Substitutions in a minibinder against a Pseudanabaena HEAT repeat protein

A leucine on a target helix lies at the centre of this site, ringed by hydrophobic side chains from helices 1 and 4 of an 81-residue minibinder. The target is a HEAT repeat domain-containing protein from an unclassified Pseudanabaena. Every structure and every change in binding described here is a computed prediction rather than a measurement.

Target sequence: MNYSETLLKLCILGLKGDDPVVQQSAISNLGQLANTPYADSALEIILEVANSKKVTVRVQVASALRNFEDPRVESALVKLRNDSDYRVVAATLEWLT

Starting binder: SAAVQAYFKKIVEIILEVIPEKEAAKIRAEIKRRGRLGRSLRRRMMDAMADYLKGTDHPQLIRFLLKMFRSLLDADDDDDD

A model of the two together, with the target as the first chain:
Amino acid sequence: MNYSETLLKLCILGLKGDDPVVQQSAISNLGQLANTPYADSALEIILEVANSKKVTVRVQVASALRNFEDPRVESALVKLRNDSDYRVVAATLEWLT
Amino acid sequence: SAAVQAYFKKIVEIILEVIPEKEAAKIRAEIKRRGRLGRSLRRRMMDAMADYLKGTDHPQLIRFLLKMFRSLLDADDDDDD
């Protein structure tokens, strides 16, 4: 059993569903793949949902992005730092306080 | 709907791949025998995942899988009240 690959599949499935709690957990779990061979695939999916209309998703994206060392992270965090919702902005700044 | 059933089936298949094969084989046999995944079998699957969670090296995967499965079952039961 390749557990990291299985987790990636579950995250993809969870994001297709309509349950915001499942979607938040999916994004959190994608962040946990940052130190695996699936890091690029996980980051691509996180970046695809970074513009979600759901605040809970954008908050979780801001948190998960911190796990990755990739040039695309900084530009995504800049955009989220300018989010209209204070909870998203706070999520991008959590570790700066 | 057909899309929701396909999604549910994929989750069930993953559960049966990750739990111990001895328990998975019993559940597969019951699904085949009954022709459906009824309420008692769904409870057995949740119990099997909960038991596996105690001894697994991958508790995060099992917790997430449980969360996904419970979410699907709650959607099916939302008019019980």

Target residues are always labelled as such, and all others belong to the binder. Each mutant is made from and compared with the incumbent, the best design so far, which is initially the starting binder.

1. Q: How do Ile14 to Val, Leu61 to Val and Lys67 to Arg affect modelled binding strength? Ile14 in helix 1 touches target Leu10. In helix 4, Leu61 nestles among target Tyr3, Thr6, Leu7 and Leu10, while Lys67 touches target Val21 and hydrogen-bonds to target Ser25. A: Predicted strength decreases, so the incumbent stays. Val14 keeps its contact and Arg67 adds target Val22, but Val61 loses target Thr6 and Leu10. Valine may fill that space too loosely, although its effect is not isolated.

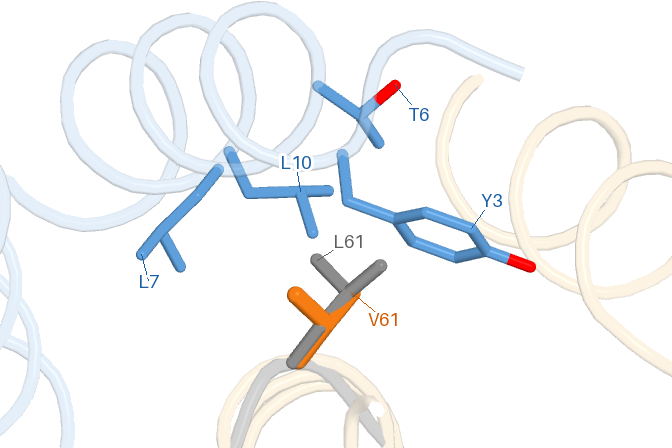
Leu61 to Val beside target Tyr3, Thr6, Leu7 and Leu10, with the old side chain gray, the new one orange and target residues blue. Here and below, any dashes link polar atoms that lie close in one sampled model; the text goes by what most predictions agree on, which may be fewer bonds.

2. Q: Is a mutant with Tyr7 to Trp, Glu17 to Leu and Leu61 to Ile expected to bind better or worse? In helix 1, Tyr7 rests on target Leu13 and hydrogen-bonds to its backbone, and Glu17 grazes target Met1. Leu61 occupies the patch around target Leu7. A: Far worse, by prediction. Yet the contacts persist, and Trp7 even adds target Gly17, so they do not explain the loss.

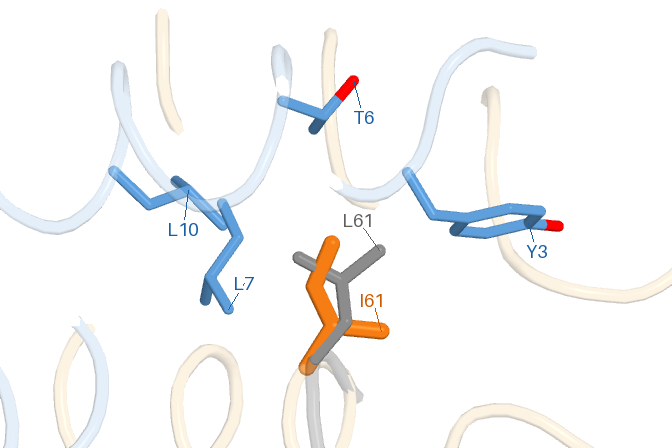
Leu61 to Ile beside target Tyr3, Thr6, Leu7 and Leu10.

3. Q: What do Tyr52 to Gln, Gln60 to Leu and Ser71 to Phe do to recognition? Tyr52 in helix 3 brushes target Tyr3. In helix 4, Gln60 touches target Gln32 and hydrogen-bonds to target Asn29, and Ser71 hydrogen-bonds to target Asp19. A: Predicted recognition suffers greatly, and no reliable complex emerges. One plausible cause is replacing a small hydroxyl with a bulky ring beside a carboxylate.

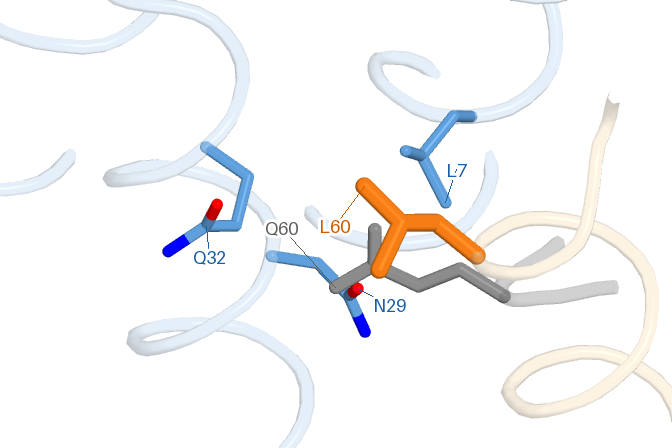
Gln60 to Leu beside target Leu7, Asn29 and Gln32.

4. Q: Should Tyr7 to Phe, Lys10 to Asn and Leu61 to Trp count as a predicted gain-of-binding mutant? Tyr7 and its helix 1 neighbour Lys10 lie against target Leu13, and Leu61 against the patch around target Leu7. A: No, it is expected to lose binding heavily. The binder cannot be placed with confidence. Tryptophan may overfill a space suited to leucine, though the other substitutions could contribute.

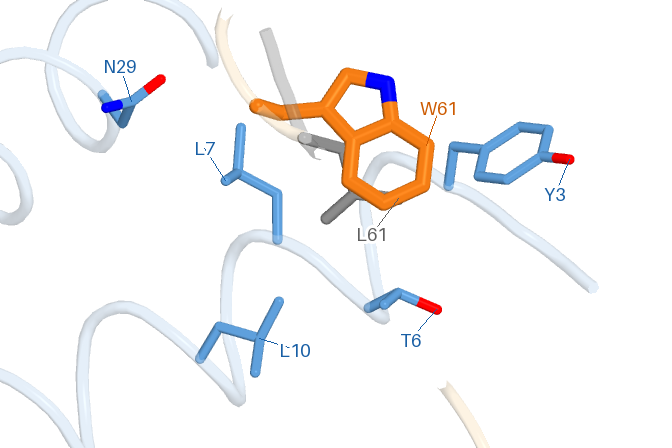
Leu61 to Trp beside target Tyr3, Thr6, Leu7, Leu10 and Asn29.

5. Q: Are Lys10 to Trp, His58 to Leu and Gln60 to Asn predicted to make a stronger binder? Lys10 touches target Leu13, the loop residue His58 touches target Tyr3, and Gln60 meets target Asn29 and Gln32. A: No, the modelled binder is much weaker. Its position is uncertain, so crowding by tryptophan and loss of the histidine's ring contact remain only possible explanations.

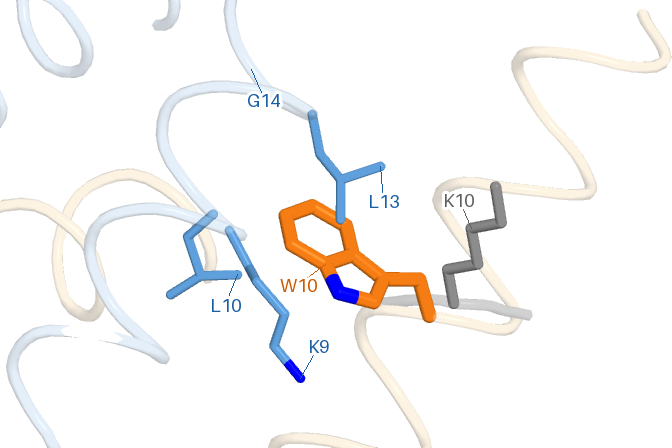
Lys10 to Trp, laid onto the incumbent's pose, with target Lys9, Leu10, Leu13 and Gly14.

6. Q: What is the impact of Leu72 to Ile on computed binding strength? This helix 4 residue has no consistent target contact. A: Predicted strength is essentially unaffected, and the incumbent stays. Ile72 makes no lasting contact either, which probably explains why the conservative exchange matters so little.

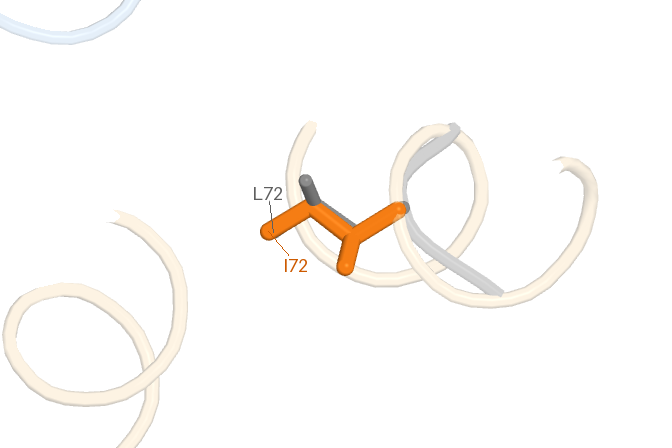
Leu72 to Ile, with no target residue near enough to draw.

7. Q: Is the Lys67 to Pro mutant expected to bind better or worse than the incumbent? Lys67 reaches target Val21 and hydrogen-bonds to target Ser25. A: Worse, according to the prediction. Pro67 only skims target Val21, Val22 and Ser25. Elsewhere, Ile14 gains target Lys9 and Val18 gains target Tyr3 and Thr6, while Leu61 loses target Leu10. Proline lacks lysine's reach and hydrogen-bond donors, and it may also distort helix 4.

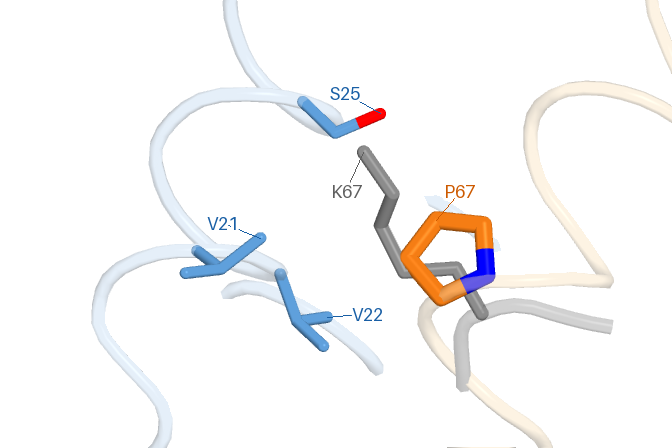
Lys67 to Pro beside target Val21, Val22 and Ser25.

8. Q: How does Phe64 to Val affect recognition? From helix 4, Phe64 contacts target Leu10, Cys11, Ser25, Ala26 and Asn29. A: Computed recognition suffers badly, with no dependable binding position. Valine is probably too short to bridge the target helices as the ring does.

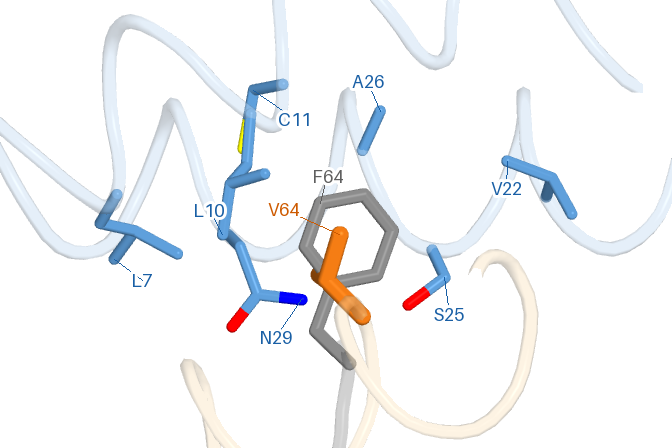
Phe64 to Val beside target Leu7, Leu10, Cys11, Val22, Ser25, Ala26 and Asn29.

9. Q: Should Tyr7 to Asp be considered a modelled gain-of-binding mutant? Tyr7 touches target Leu13 and hydrogen-bonds to its backbone. A: No, the predicted effect is neutral, and Tyr7 stays. Asp7 trades those contacts for a salt bridge with target Lys16. Lys10 now lies near that same positive charge, and Phe64 gains target Leu7. The gains and losses plausibly cancel.

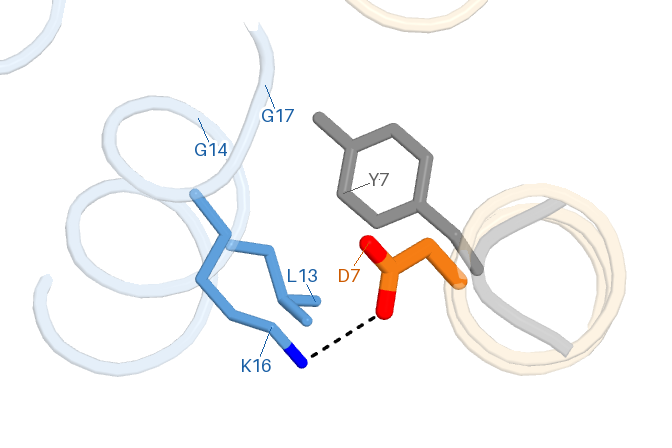
Tyr7 to Asp beside target Leu13, Gly14, Lys16 and Gly17.

10. Q: Is the Phe64 to Trp mutant expected to be a stronger binder? The original ring sits between target Leu10 and Cys11 on one side and target Ser25, Ala26 and Asn29 on the other. A: No, it is predicted to be far weaker, and the complex is poorly defined. Aromatic character alone seems insufficient, perhaps because the larger ring does not fit the groove.

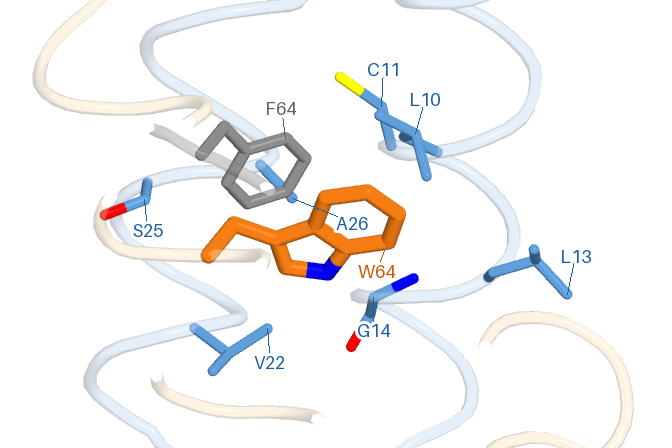
Phe64 to Trp, laid onto the incumbent's pose, with target Leu10, Cys11, Leu13, Gly14, Val22, Ser25 and Ala26.

11. Q: What does Phe64 to Lys do to predicted binding strength? Phe64 fills the groove lined by target Leu10, Cys11 and Ala26. A: Expected strength decreases sharply, and no trustworthy arrangement is found. Burying a charge in this largely nonpolar space is probably costly. Together with valine and tryptophan, this suggests a need for both phenylalanine's shape and its hydrophobicity.

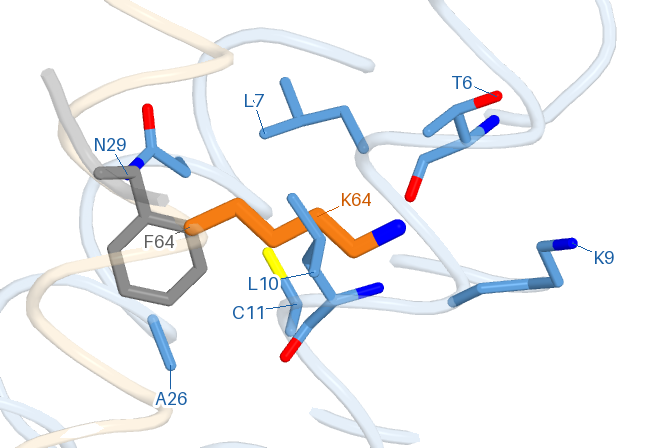
Phe64 to Lys, laid onto the incumbent's pose, with target Thr6, Leu7, Lys9, Leu10, Cys11, Ala26 and Asn29.

12. Q: Is a mutant with Tyr7 to Phe, Leu65 to Phe and Lys67 to Ser predicted to bind better or worse? Tyr7 engages target Leu13, Leu65 in helix 4 touches target Leu10, and Lys67 meets target Val21 and Ser25. A: Much worse in the prediction, which leaves the interface unresolved. Extra bulk at position 65 or lost reach at 67 could be responsible, but neither is isolated.

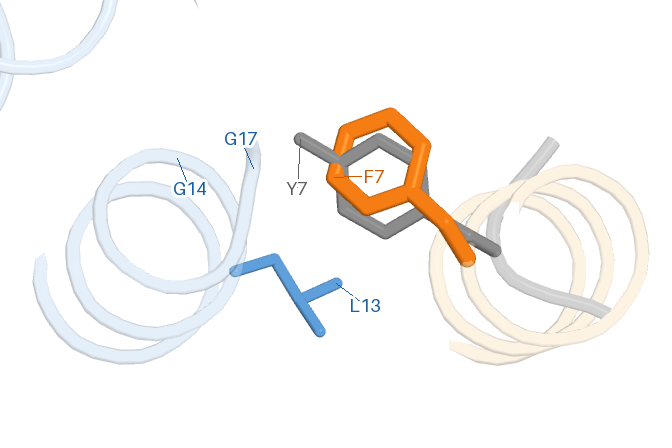
Tyr7 to Phe beside target Leu13, Gly14 and Gly17.

13. Q: What effect does Leu65 to Ala have on recognition? Leu65 presses against the central target Leu10. A: Predicted recognition improves, and this mutant becomes the incumbent. Ala65 only grazes target Leu10, but Ile15 in helix 1 now contacts it, and Ile14 gains target Thr6 and Lys9. Leu61 loses target Leu10, while Gln60 loses its hydrogen bond to target Asn29 and its packing against target Gln32. The smaller side chain may let helix 1 settle closer to the target.

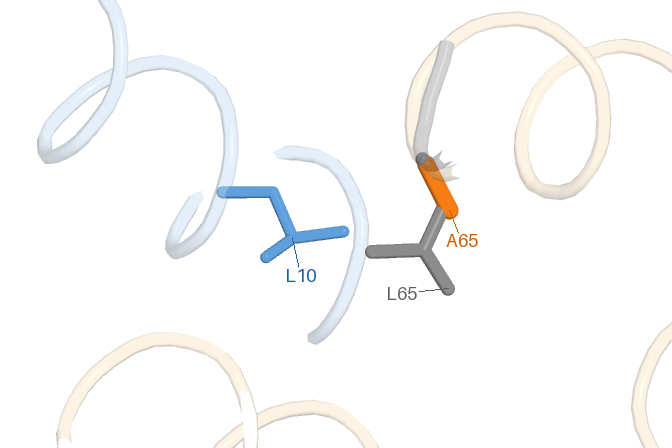
Leu65 to Ala beside target Leu10.

14. Q: Do Ile14 to Asp, Ala65 to Leu and Lys67 to Glu amount to a computed gain of binding? Ile14 now touches target Thr6, Lys9 and Leu10, Ala65 brushes target Leu10, and Lys67 lies along target Val21, Val22 and Ser25. A: No, a large loss is predicted, with no convincing docked structure. Restoring leucine undoes a helpful substitution, and a carboxylate beside target Leu10 probably adds to the cost, as may the charge reversal at 67.

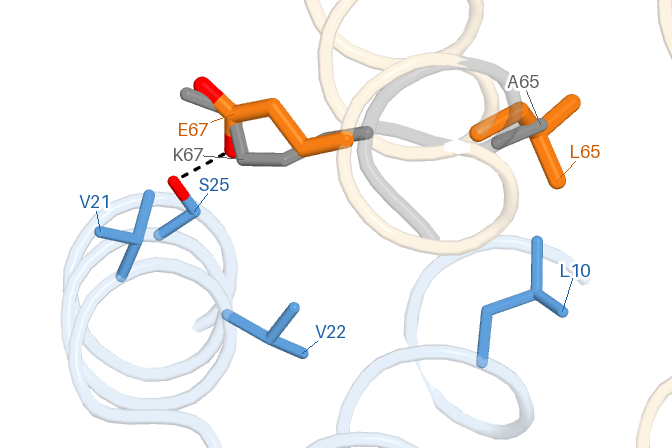
Lys67 to Glu and Ala65 to Leu with target Leu10, Val21, Val22 and Ser25.

15. Q: Is a mutant with Lys10 to Ser, Ile14 to Val and Pro20 to Ala predicted to be a stronger binder? Lys10 touches target Leu13, Ile14 touches target Thr6, Lys9 and Leu10, and the loop residue Pro20 has no regular target partner. A: No, it is expected to bind about as well and is not kept. Ser10 retains its contact, Val14 adds target Leu13, and Ala20 remains uninvolved. Gln60 gains target Leu7 and a hydrogen bond to target Asn29, while Lys67 loses target Val21 and Val22. The smaller helix 1 residues appear to preserve enough packing.

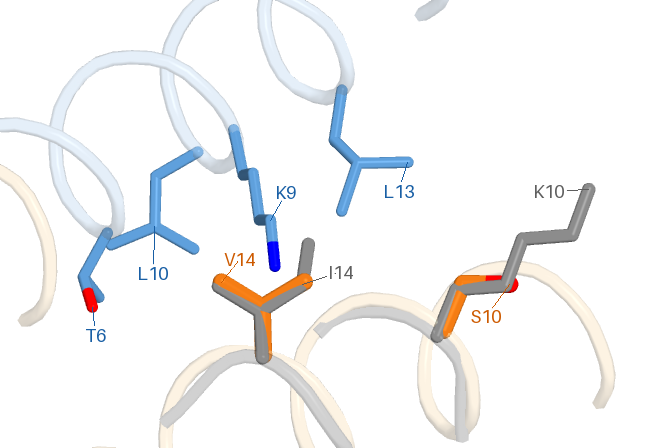
Ile14 to Val and Lys10 to Ser with target Thr6, Lys9, Leu10 and Leu13.

16. Q: How does modelled binding strength respond to Ile14 to Met, Ile15 to Pro and Ala65 to Arg? All three original residues border target Leu10, and Ile14 also meets target Thr6 and Lys9. A: Computed strength falls steeply, and the binder's placement is unreliable. Proline may disrupt helix 1, and arginine brings bulk and charge where alanine is favored, but their effects cannot be separated.

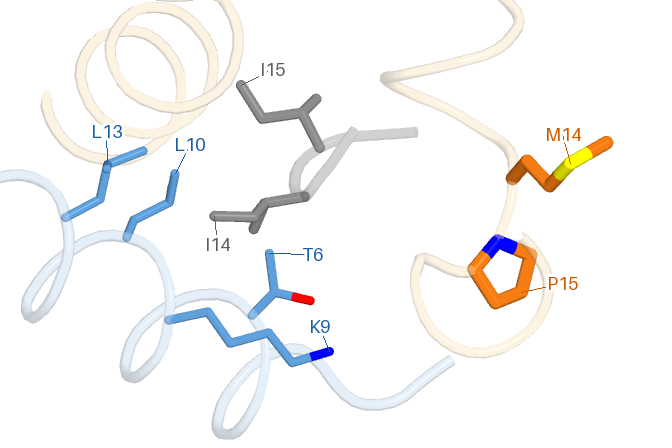
Ile14 to Met and Ile15 to Pro, laid onto the incumbent's pose, with target Thr6, Lys9, Leu10 and Leu13.

17. Q: Is a mutant with Lys10 to Glu, Thr56 to Val and Gln60 to Ala expected to bind better or worse? Lys10 touches target Leu13, the loop residue Thr56 touches target Tyr3, and Gln60 now hydrogen-bonds to target Gln32. A: Better, by prediction, and all three substitutions are kept. Glu10 and Val56 retain their partners, while Ala60 only brushes target Leu7 and Asn29. Tyr7 gains target Gly17, Ile14 exchanges target Thr6 for target Leu13, and Lys67 loses target Val21. Glutamate may suit the nearby target lysines, and valine the ring of target Tyr3, but no single substitution can be credited.

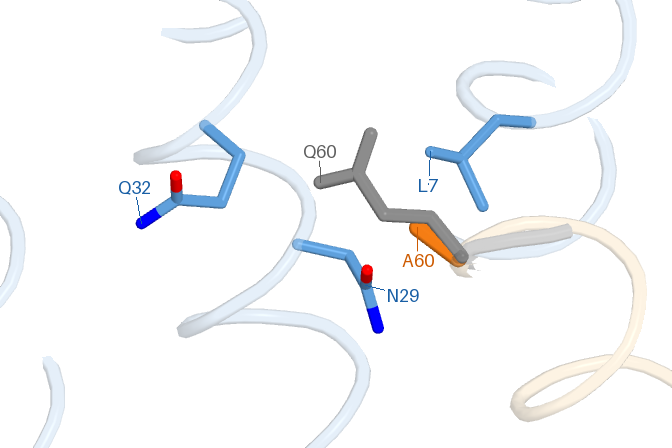
Gln60 to Ala beside target Leu7, Asn29 and Gln32.

The best design overall is mutant 17, which carries Lys10 to Glu, Thr56 to Val, Gln60 to Ala and Leu65 to Ala. It is predicted to bind far better than the starting binder, with a confidently modelled interface.

Final binder: SAAVQAYFKEIVEIILEVIPEKEAAKIRAEIKRRGRLGRSLRRRMMDAMADYLKGVDHPALIRFALKMFRSLLDADDDDDD

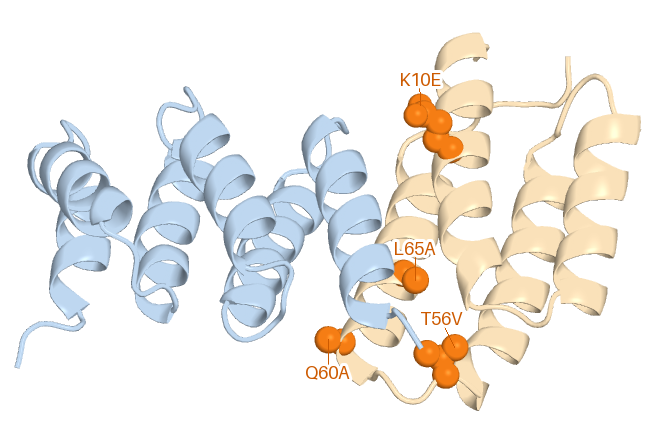
The final complex, with the target pale blue, the binder pale orange and the side chains that differ from the start as orange spheres.

The predictions favor a hydrophobic face around target Leu10 and Leu13, supplied by Ile11, Ile14, Ile15 and Met68, with Phe64 in the groove between the target helices. Phenylalanine there is the clearest preference, since valine, tryptophan and lysine each cause a large predicted loss. Leu61, which joins Val18, Val56 and His58 around target Tyr3, also seems worth keeping, though it is only replaced alongside other substitutions. Position 65 favors a small alanine over leucine.

At the rim, the best model keeps Lys67 along target Val22 and Ser25, Ser71 hydrogen-bonded to target Asp19, and Glu17 in a salt bridge with target Lys9. Position 7 accepts tyrosine or aspartate, and Glu10, Val56 and Ala60 are favored as a group. The predictions argue against proline in the contacting helices, and against added bulk or charge around the target's central Leu10.